# Shaping a minibinder to a DinB-like domain

A binder for this site has to meet two kinds of surface at once. One is a loop bearing proline, tyrosine and threonine, which offers both rings and polar groups. The other is a helical face rich in acids and histidines, where any polar group that becomes buried needs a partner to replace water.

The target is a DinB-like domain-containing protein from Paenibacillaceae, and the binder is a 68-residue miniprotein. The structures and binding effects described here are all computed, and none is measured.

Target sequence: MSNSNEEILNIIDTYKNYWVDYSFSDSSWNCSLSEGKATIAEIIGHLLYWDLNLISSAIPAVANNEGIVFPEFDSFNKTAYEYARSVTKDQLLDEFRNTRNDLSQLLLNSLEIIDKPTTTNGVSHCPYTGTPYSLIYIIQEFIDHDAHHKVQMDAIQSR

Starting binder: MREKVLALKERIEAFLKHVGEKYYERGLEFLERVNELLERGATEEEYEEFKEELEAFAYEAKVDEVFR

Structure prediction before any mutation:
């Protein structure tokens, strides 16, 4: 099923603006739900790293008529967590916000390919939803990913 | 109706080839149920209820296996 232009622009706008009104408390920044779980800093760090991957790898691959190759999740996230721990809250949030804006602009400049069928790691349809992969579907999944972590961060900050 | 239920079966089969061990047995339960619906025929209500349950289960698995 293809998306209308209005639906595509709404999806991009939703992703761009998902966090603009979210307040990141200093007292919770390095807190997690439990030992061994990601802190808010680490959550933001890995959201930043996945946005960078879309910019540097996924979108260029589709533009070049190639399938998307996502890195192995656990090792990629671990690298992102290490980065998050190495910078200040203000630096990390600034980079995250700037990167999300850059990604939004790149998506807006990629509208001719955004709904084009593609693969992720050789798979043409999401095995969980049956939906054919496209950049715009991947952004919808990333919105769901943001929503998942917002629930997690809300729980951390409500303590 | 049969074609719609068969499409759900194909989704379950694809899911089972991909999903981790944690969700595999629950996925097999959905496969058994969809085969029952194919054998006796599903009403529109049965189809929609089954589809909703399948989508909720698939989302749970996606959150746990993909959203980290």
């Amino acid at each position: 099923m293809s998306n209308s232009n209005e639906e595509i622009l709404n999806i991009i706008d939703t992703y761009k603006n998902y966090w603009v009104d979210y307040s990141f408390s200093d007292s919770s920044w390095n807190c997690s739900l439990s030992e061994g779980k990601a802190t808010i800093a680490e959550i933001i760090g890995h959201l930043l790293y996945w946005d960078l991957n879309l910019i540097s790898s996924a979108i260029p691959a589709v533009a070049n008529n190639e399938g998307i190759v996502f890195p192995e999740f656990d090792s990629f996230n671990k690298t992102a967590y290490e980065y998050a721990r190495s910078v200040t809250k203000d630096q990390l949030l600034d980079e995250f916000r700037n990167t999300r804006n850059d990604l939004s602009q790149l998506l807006l400049n990629s509208l001719e390919i955004i709904d084009k069928p593609t693969t992720t790691n050789g798979v043409s349809h999401c095995p969980y939803t049956g939906t054919p992969y496209s950049l715009i579907y991947i952004i919808q999944e990333f919105i769901d990913h943001d929503a998942h972590h917002k629930v997690q961060m809300d729980a951390i900050q409500s303590r | 109706m049969r074609e719609k239920v068969l499409a759900l079966k194909e989704r379950i089969e694809a899911f089972l080839k991909h999903v981790g061990e944690k969700y595999y047995e629950r996925g097999l339960e959905f496969l058994e149920r969809v085969n029952e619906l194919l054998e006796r025929g599903a009403t529109e209500e049965e189809y929609e209820e089954f589809k909703e349950e399948l989508e909720a289960f698939a989302y749970e698995a996606k959150v746990d296996e993909v959203f980290r």

Each candidate is made from the template, the best design so far, and is compared with it.

## Around the target's tyrosine loop

The first candidate carries E65R and is predicted to bind worse. In the template, Glu65 on binder helix 3 hydrogen bonds to target Tyr128; with arginine, the binder cannot be placed reliably. Arginine reverses the charge and cannot accept a hydrogen bond through its side chain, so it is probably a poor substitute. The edit is dropped.

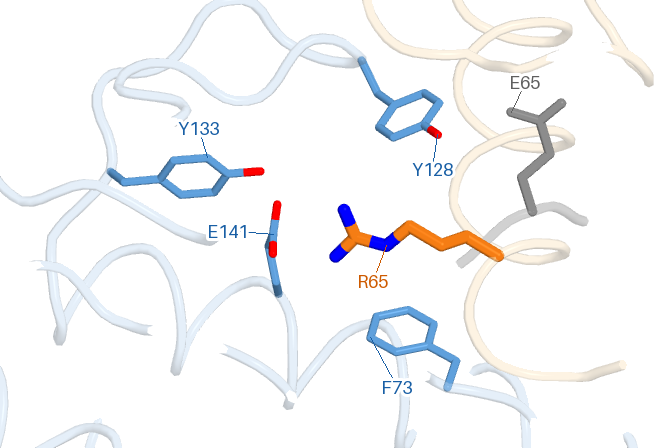
E65R near target Phe73, Tyr128, Tyr133 and Glu141, with the old side chain gray, the new one orange and target residues blue. In every panel, a dashed line is a polar contact in that particular model; the text follows the consensus of the predictions, so the two can differ.

With H18Y/E65Y, predicted affinity falls sharply. Binder His18, on helix 1, originally lies against target Pro127 and Tyr128, while Glu65 supplies its hydrogen bond. The candidate has no dependable bound structure, and the loss cannot be divided between the two edits. Neither is kept.

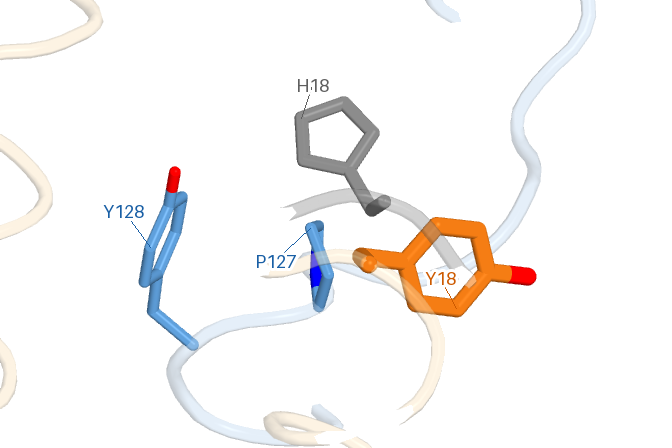
H18Y beside target Pro127 and Tyr128.

The K62H candidate is predicted to bind worse and is set aside. Binder Lys62, on helix 3, rests on target Tyr128 and forms a salt bridge with Asp144. Histidine keeps the tyrosine contact and touches Glu141, but the bridge disappears. Binder Tyr59 now meets target Asp144, and binder Phe67 trades target His148 for Glu141. A shorter, mostly neutral side chain seems less suited to this acidic patch.

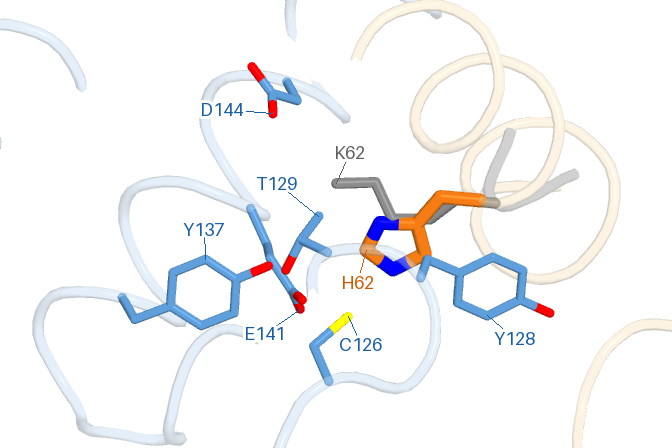
K62H among target Cys126, Tyr128, Thr129, Tyr137, Glu141 and Asp144.

A61L lowers predicted affinity greatly. Ala61, also on binder helix 3, sets its methyl group against target Tyr128, whereas leucine leaves the binding geometry uncertain. Both residues are nonpolar, so size is the likely difficulty. Alanine stays.

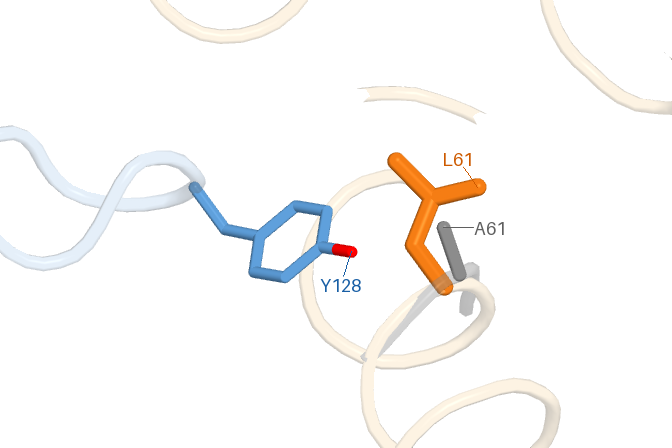
A61L next to target Tyr128.

For E65G, the prediction is much worse binding. Glycine removes the binder side chain that bonds to target Tyr128 and may also loosen helix 3; no convincing complex emerges. Every replacement tried here gives up the carboxylate, which suggests that this group matters. The template keeps Glu65.

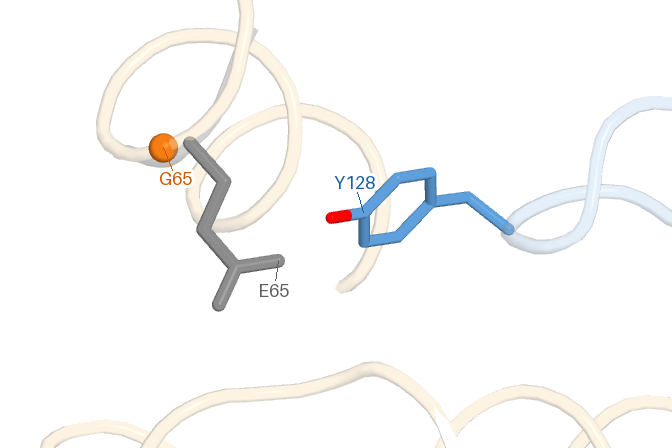
E65G next to target Tyr128.

A14Y/V66Q leaves predicted affinity about the same. On binder helix 1, Ala14 only grazes target Pro127, while tyrosine lies against His125 and Pro127 and bonds to the His125 backbone. Binder Arg11 also gains a bond to the target Tyr128 backbone. On helix 3, glutamine retains valine's contacts with target Phe73 and Tyr128. A gain at one position could mask a cost at the other, but the pair cannot show this, and it is not adopted.

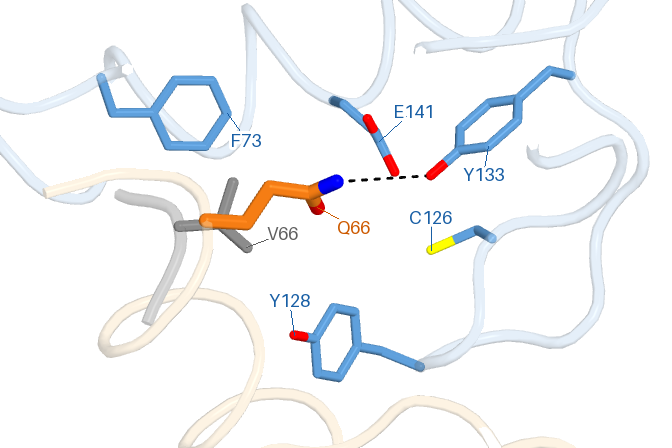
V66Q among target Phe73, Cys126, Tyr128, Tyr133 and Glu141.

## The binder's tail and its loop-facing helices

The F67Y candidate is predicted to bind better. Phe67, in the binder's C-terminal tail, lies across target Asp144, His145 and His148. Tyrosine preserves these contacts and adds a hydrogen bond to the Glu141 backbone, while the backbone of binder Arg68 gains one to target His149. The added hydroxyl appears to find a partner without disturbing the ring's fit. This candidate becomes the template.

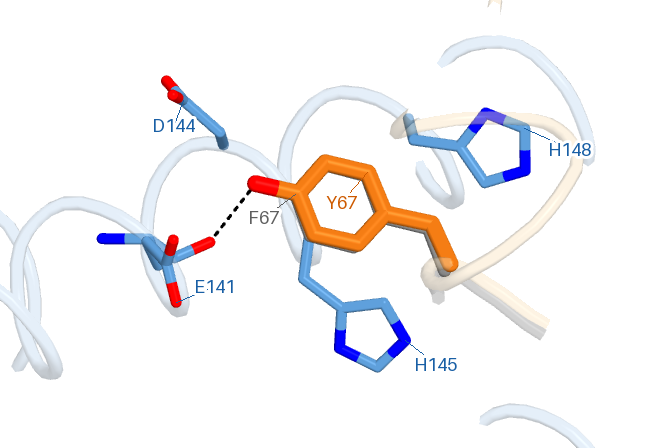
F67Y with target Glu141, Asp144, His145 and His148.

Predicted affinity falls steeply with F15E. Phe15, on binder helix 1, contacts target Tyr128, and the glutamate version has no trustworthy docked arrangement. Exchanging an aromatic ring for a charge probably removes nonpolar packing and adds a cost for shedding water. Phenylalanine is retained.

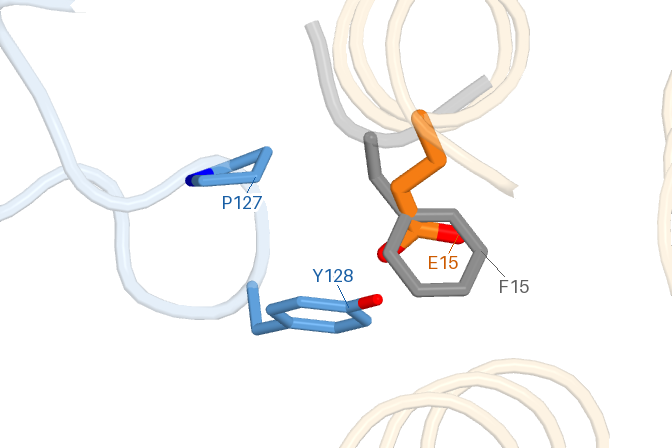
F15E beside target Pro127 and Tyr128.

K62E is predicted to bind far worse and is discarded. In this template, binder Lys62 touches target Tyr128 but shows no salt bridge; with glutamate, the binder's position is unresolved. Repulsion from target Glu141 and Asp144 is a plausible cause. That would fit the milder predicted loss with histidine, which removes the positive charge without reversing it.

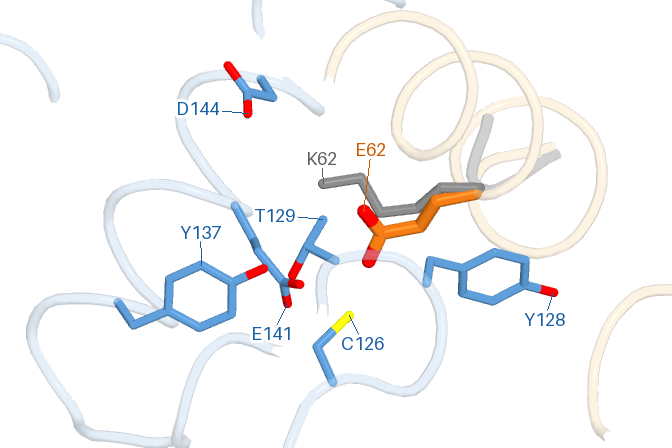
K62E among target Cys126, Tyr128, Thr129, Tyr137, Glu141 and Asp144.

R68S makes little difference to predicted affinity. The binder's terminal Arg68 forms a salt bridge with target Asp74, and its backbone bonds to His46, His145 and His149. Serine holds no lasting contact. Interactions at a mobile chain end may barely repay the cost of ordering it and displacing water. With nothing gained, Arg68 remains.

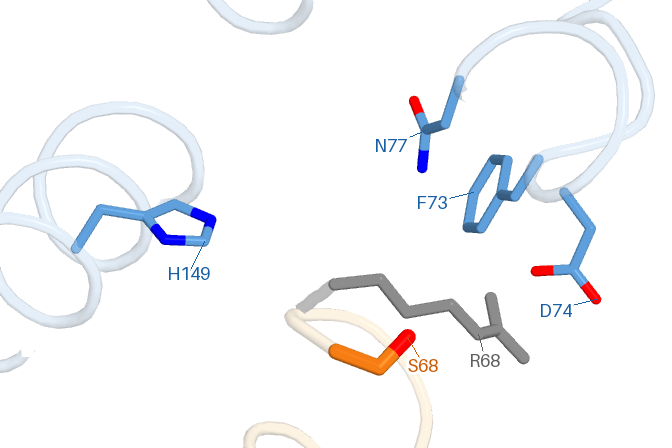
R68S near target Phe73, Asp74, Asn77 and His149.

The R11F/A61L candidate is predicted to bind much worse. Arg11, on binder helix 1, leans on target Thr129 and bonds to its backbone, a bond that phenylalanine's ring cannot make. Leucine again replaces the alanine beside target Tyr128, and the complex is poorly defined. Since A61L alone caused a large predicted loss earlier, the effect of R11F is unknown. Both edits are dropped.

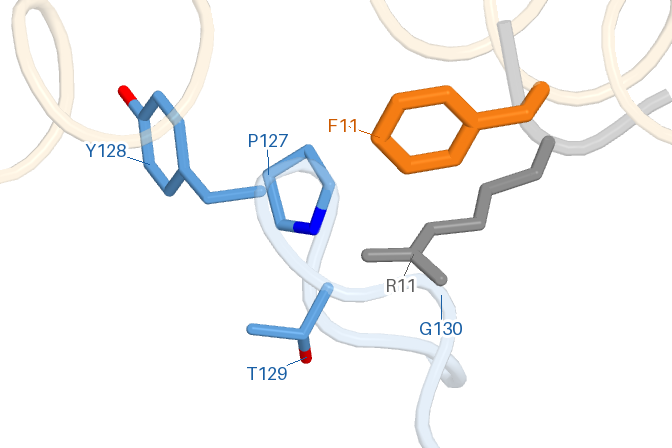
R11F beside target Pro127, Tyr128, Thr129 and Gly130.

## The acidic helix and the rim of the site

With Y59H, predicted affinity rises. Tyr59, on binder helix 3, has no persistent target contact, but histidine hydrogen bonds to target Asp144. That aspartate also gains a salt bridge from binder Lys62 and a hydrogen bond from binder Tyr67. The smaller ring may place its donor better and let its neighbours gather around the acid. The edit joins the template.

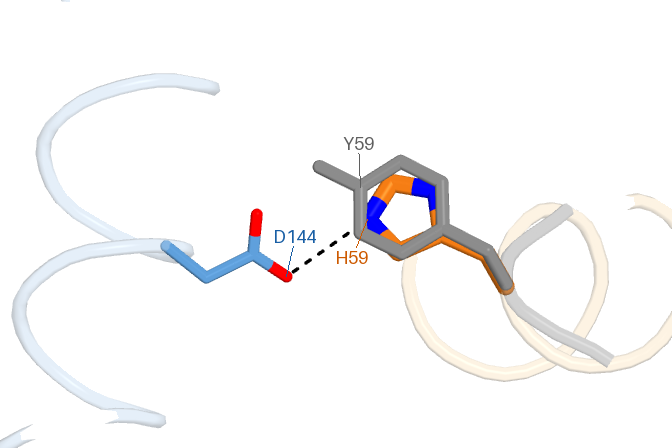
Y59H next to target Asp144.

A58Y is predicted to bind far worse. At this position on binder helix 3, alanine and tyrosine alike only brush target Tyr128, so the contacts do not explain the loss. The large ring may disturb the binder's own packing. Ala58 stays.

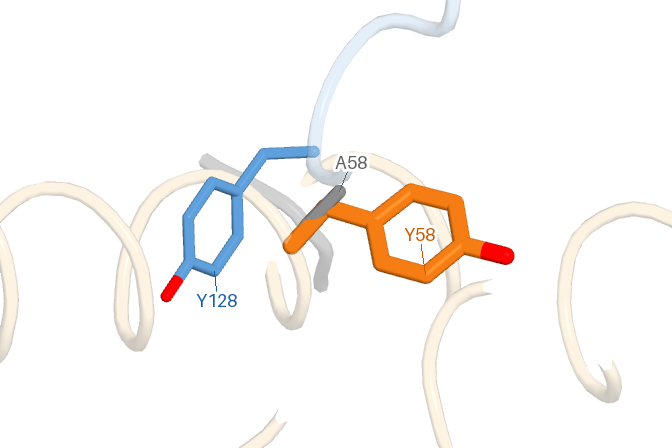
A58Y next to target Tyr128.

The A14L candidate is predicted to bind better and becomes the template. Where binder Ala14 scarcely reaches target Pro127, leucine fits against both His125 and Pro127, and binder His18 gains contact with target Val123. The longer nonpolar side chain probably fills open space beside the loop. Tyrosine reached the same residues earlier, but its own effect was never separated from that of V66Q.

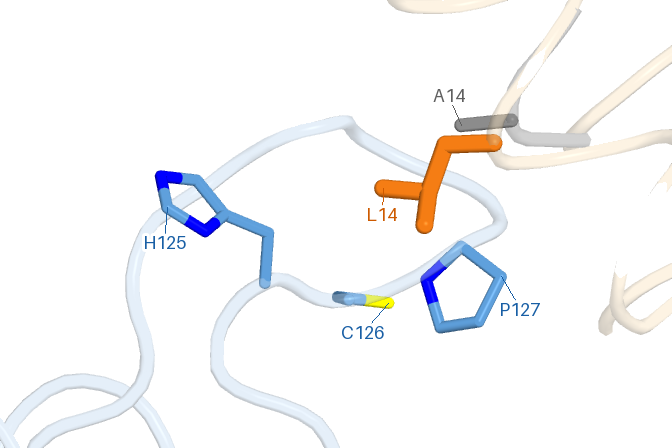
A14L with target His125, Cys126 and Pro127.

E49A/L54F raises predicted affinity, and both edits are carried forward. Neither position on binder helix 3 engages the target steadily before or after, and binder Arg11 loses its packing against target Thr129. The contacts therefore offer no explanation. An effect on the binder's fold is possible, but neither edit can be credited alone.

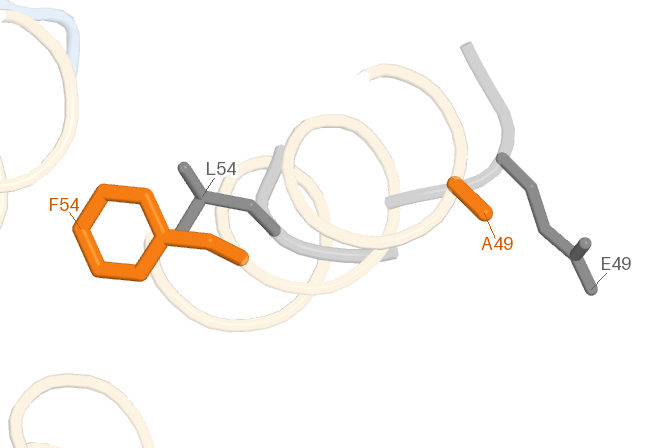
E49A/L54F, with no target residue close enough to be drawn.

Under Y67H, predicted affinity falls. Histidine in the binder's tail still covers target Asp144, His145 and His148, and gains a backbone-mediated hydrogen bond with His148, but tyrosine's bond to Glu141 is gone. Binder Lys62 regains a salt bridge with target Asp144, while binder Arg68 loses its bond to target His149. Neither histidine nor phenylalanine makes the Glu141 bond, suggesting that the reach of tyrosine's hydroxyl matters. Tyr67 is kept.

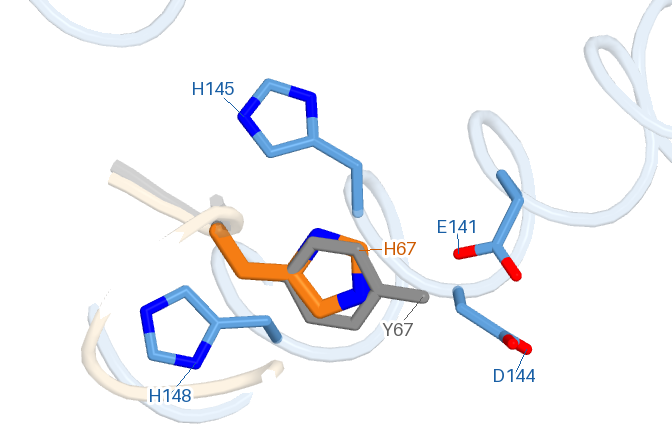
Y67H with target Glu141, Asp144, His145 and His148.

## The assembled interface

The best design carries A14L/E49A/L54F/Y59H/F67Y. It is predicted to bind far better than the starting binder, and its interface is modelled with confidence.

Final binder: MREKVLALKERIELFLKHVGEKYYERGLEFLERVNELLERGATEEEYEAFKEEFEAFAHEAKVDEVYR

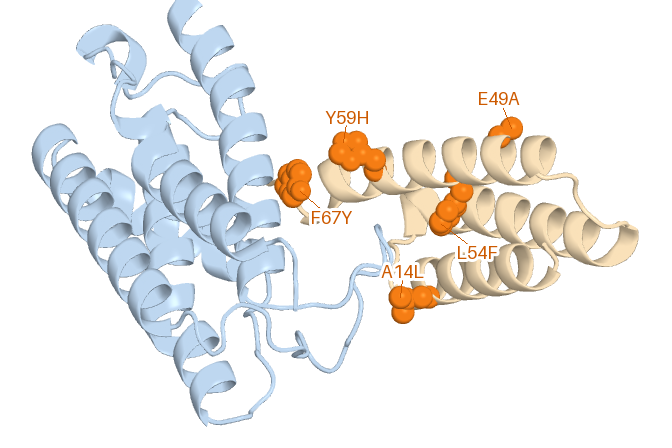
The whole final complex, with the target pale blue, the binder pale orange and side chains that differ from the start as orange spheres.

## What this target wants from a binder

The predictions favor a close enclosure of target Tyr128. On the binder, that means aromatic Phe15, small residues at 58 and 61, and Glu65 as a hydrogen-bond partner, with Val66 spanning target Tyr128 and Phe73. Binder Leu14 and His18 cover the loop around target Pro127, and binder Arg11 bonds to the target Thr129 backbone.

Toward the acidic helix, they favor positive charge and hydrogen-bond donors: binder Lys62, which pairs with target Glu141 in the final model, and Tyr67, which combines ring packing with a bond to the same residue. Histidine is preferred to tyrosine at binder position 59, although its bond to target Asp144 is not seen in the final model. Binder Ala49 and Phe54 are favored as a pair, while position 68 tolerates serine.

The predictions argue against bulk at binder positions 58 and 61, acids at 15 and 62, loss of the carboxylate at 65, and histidine at 62 or 67.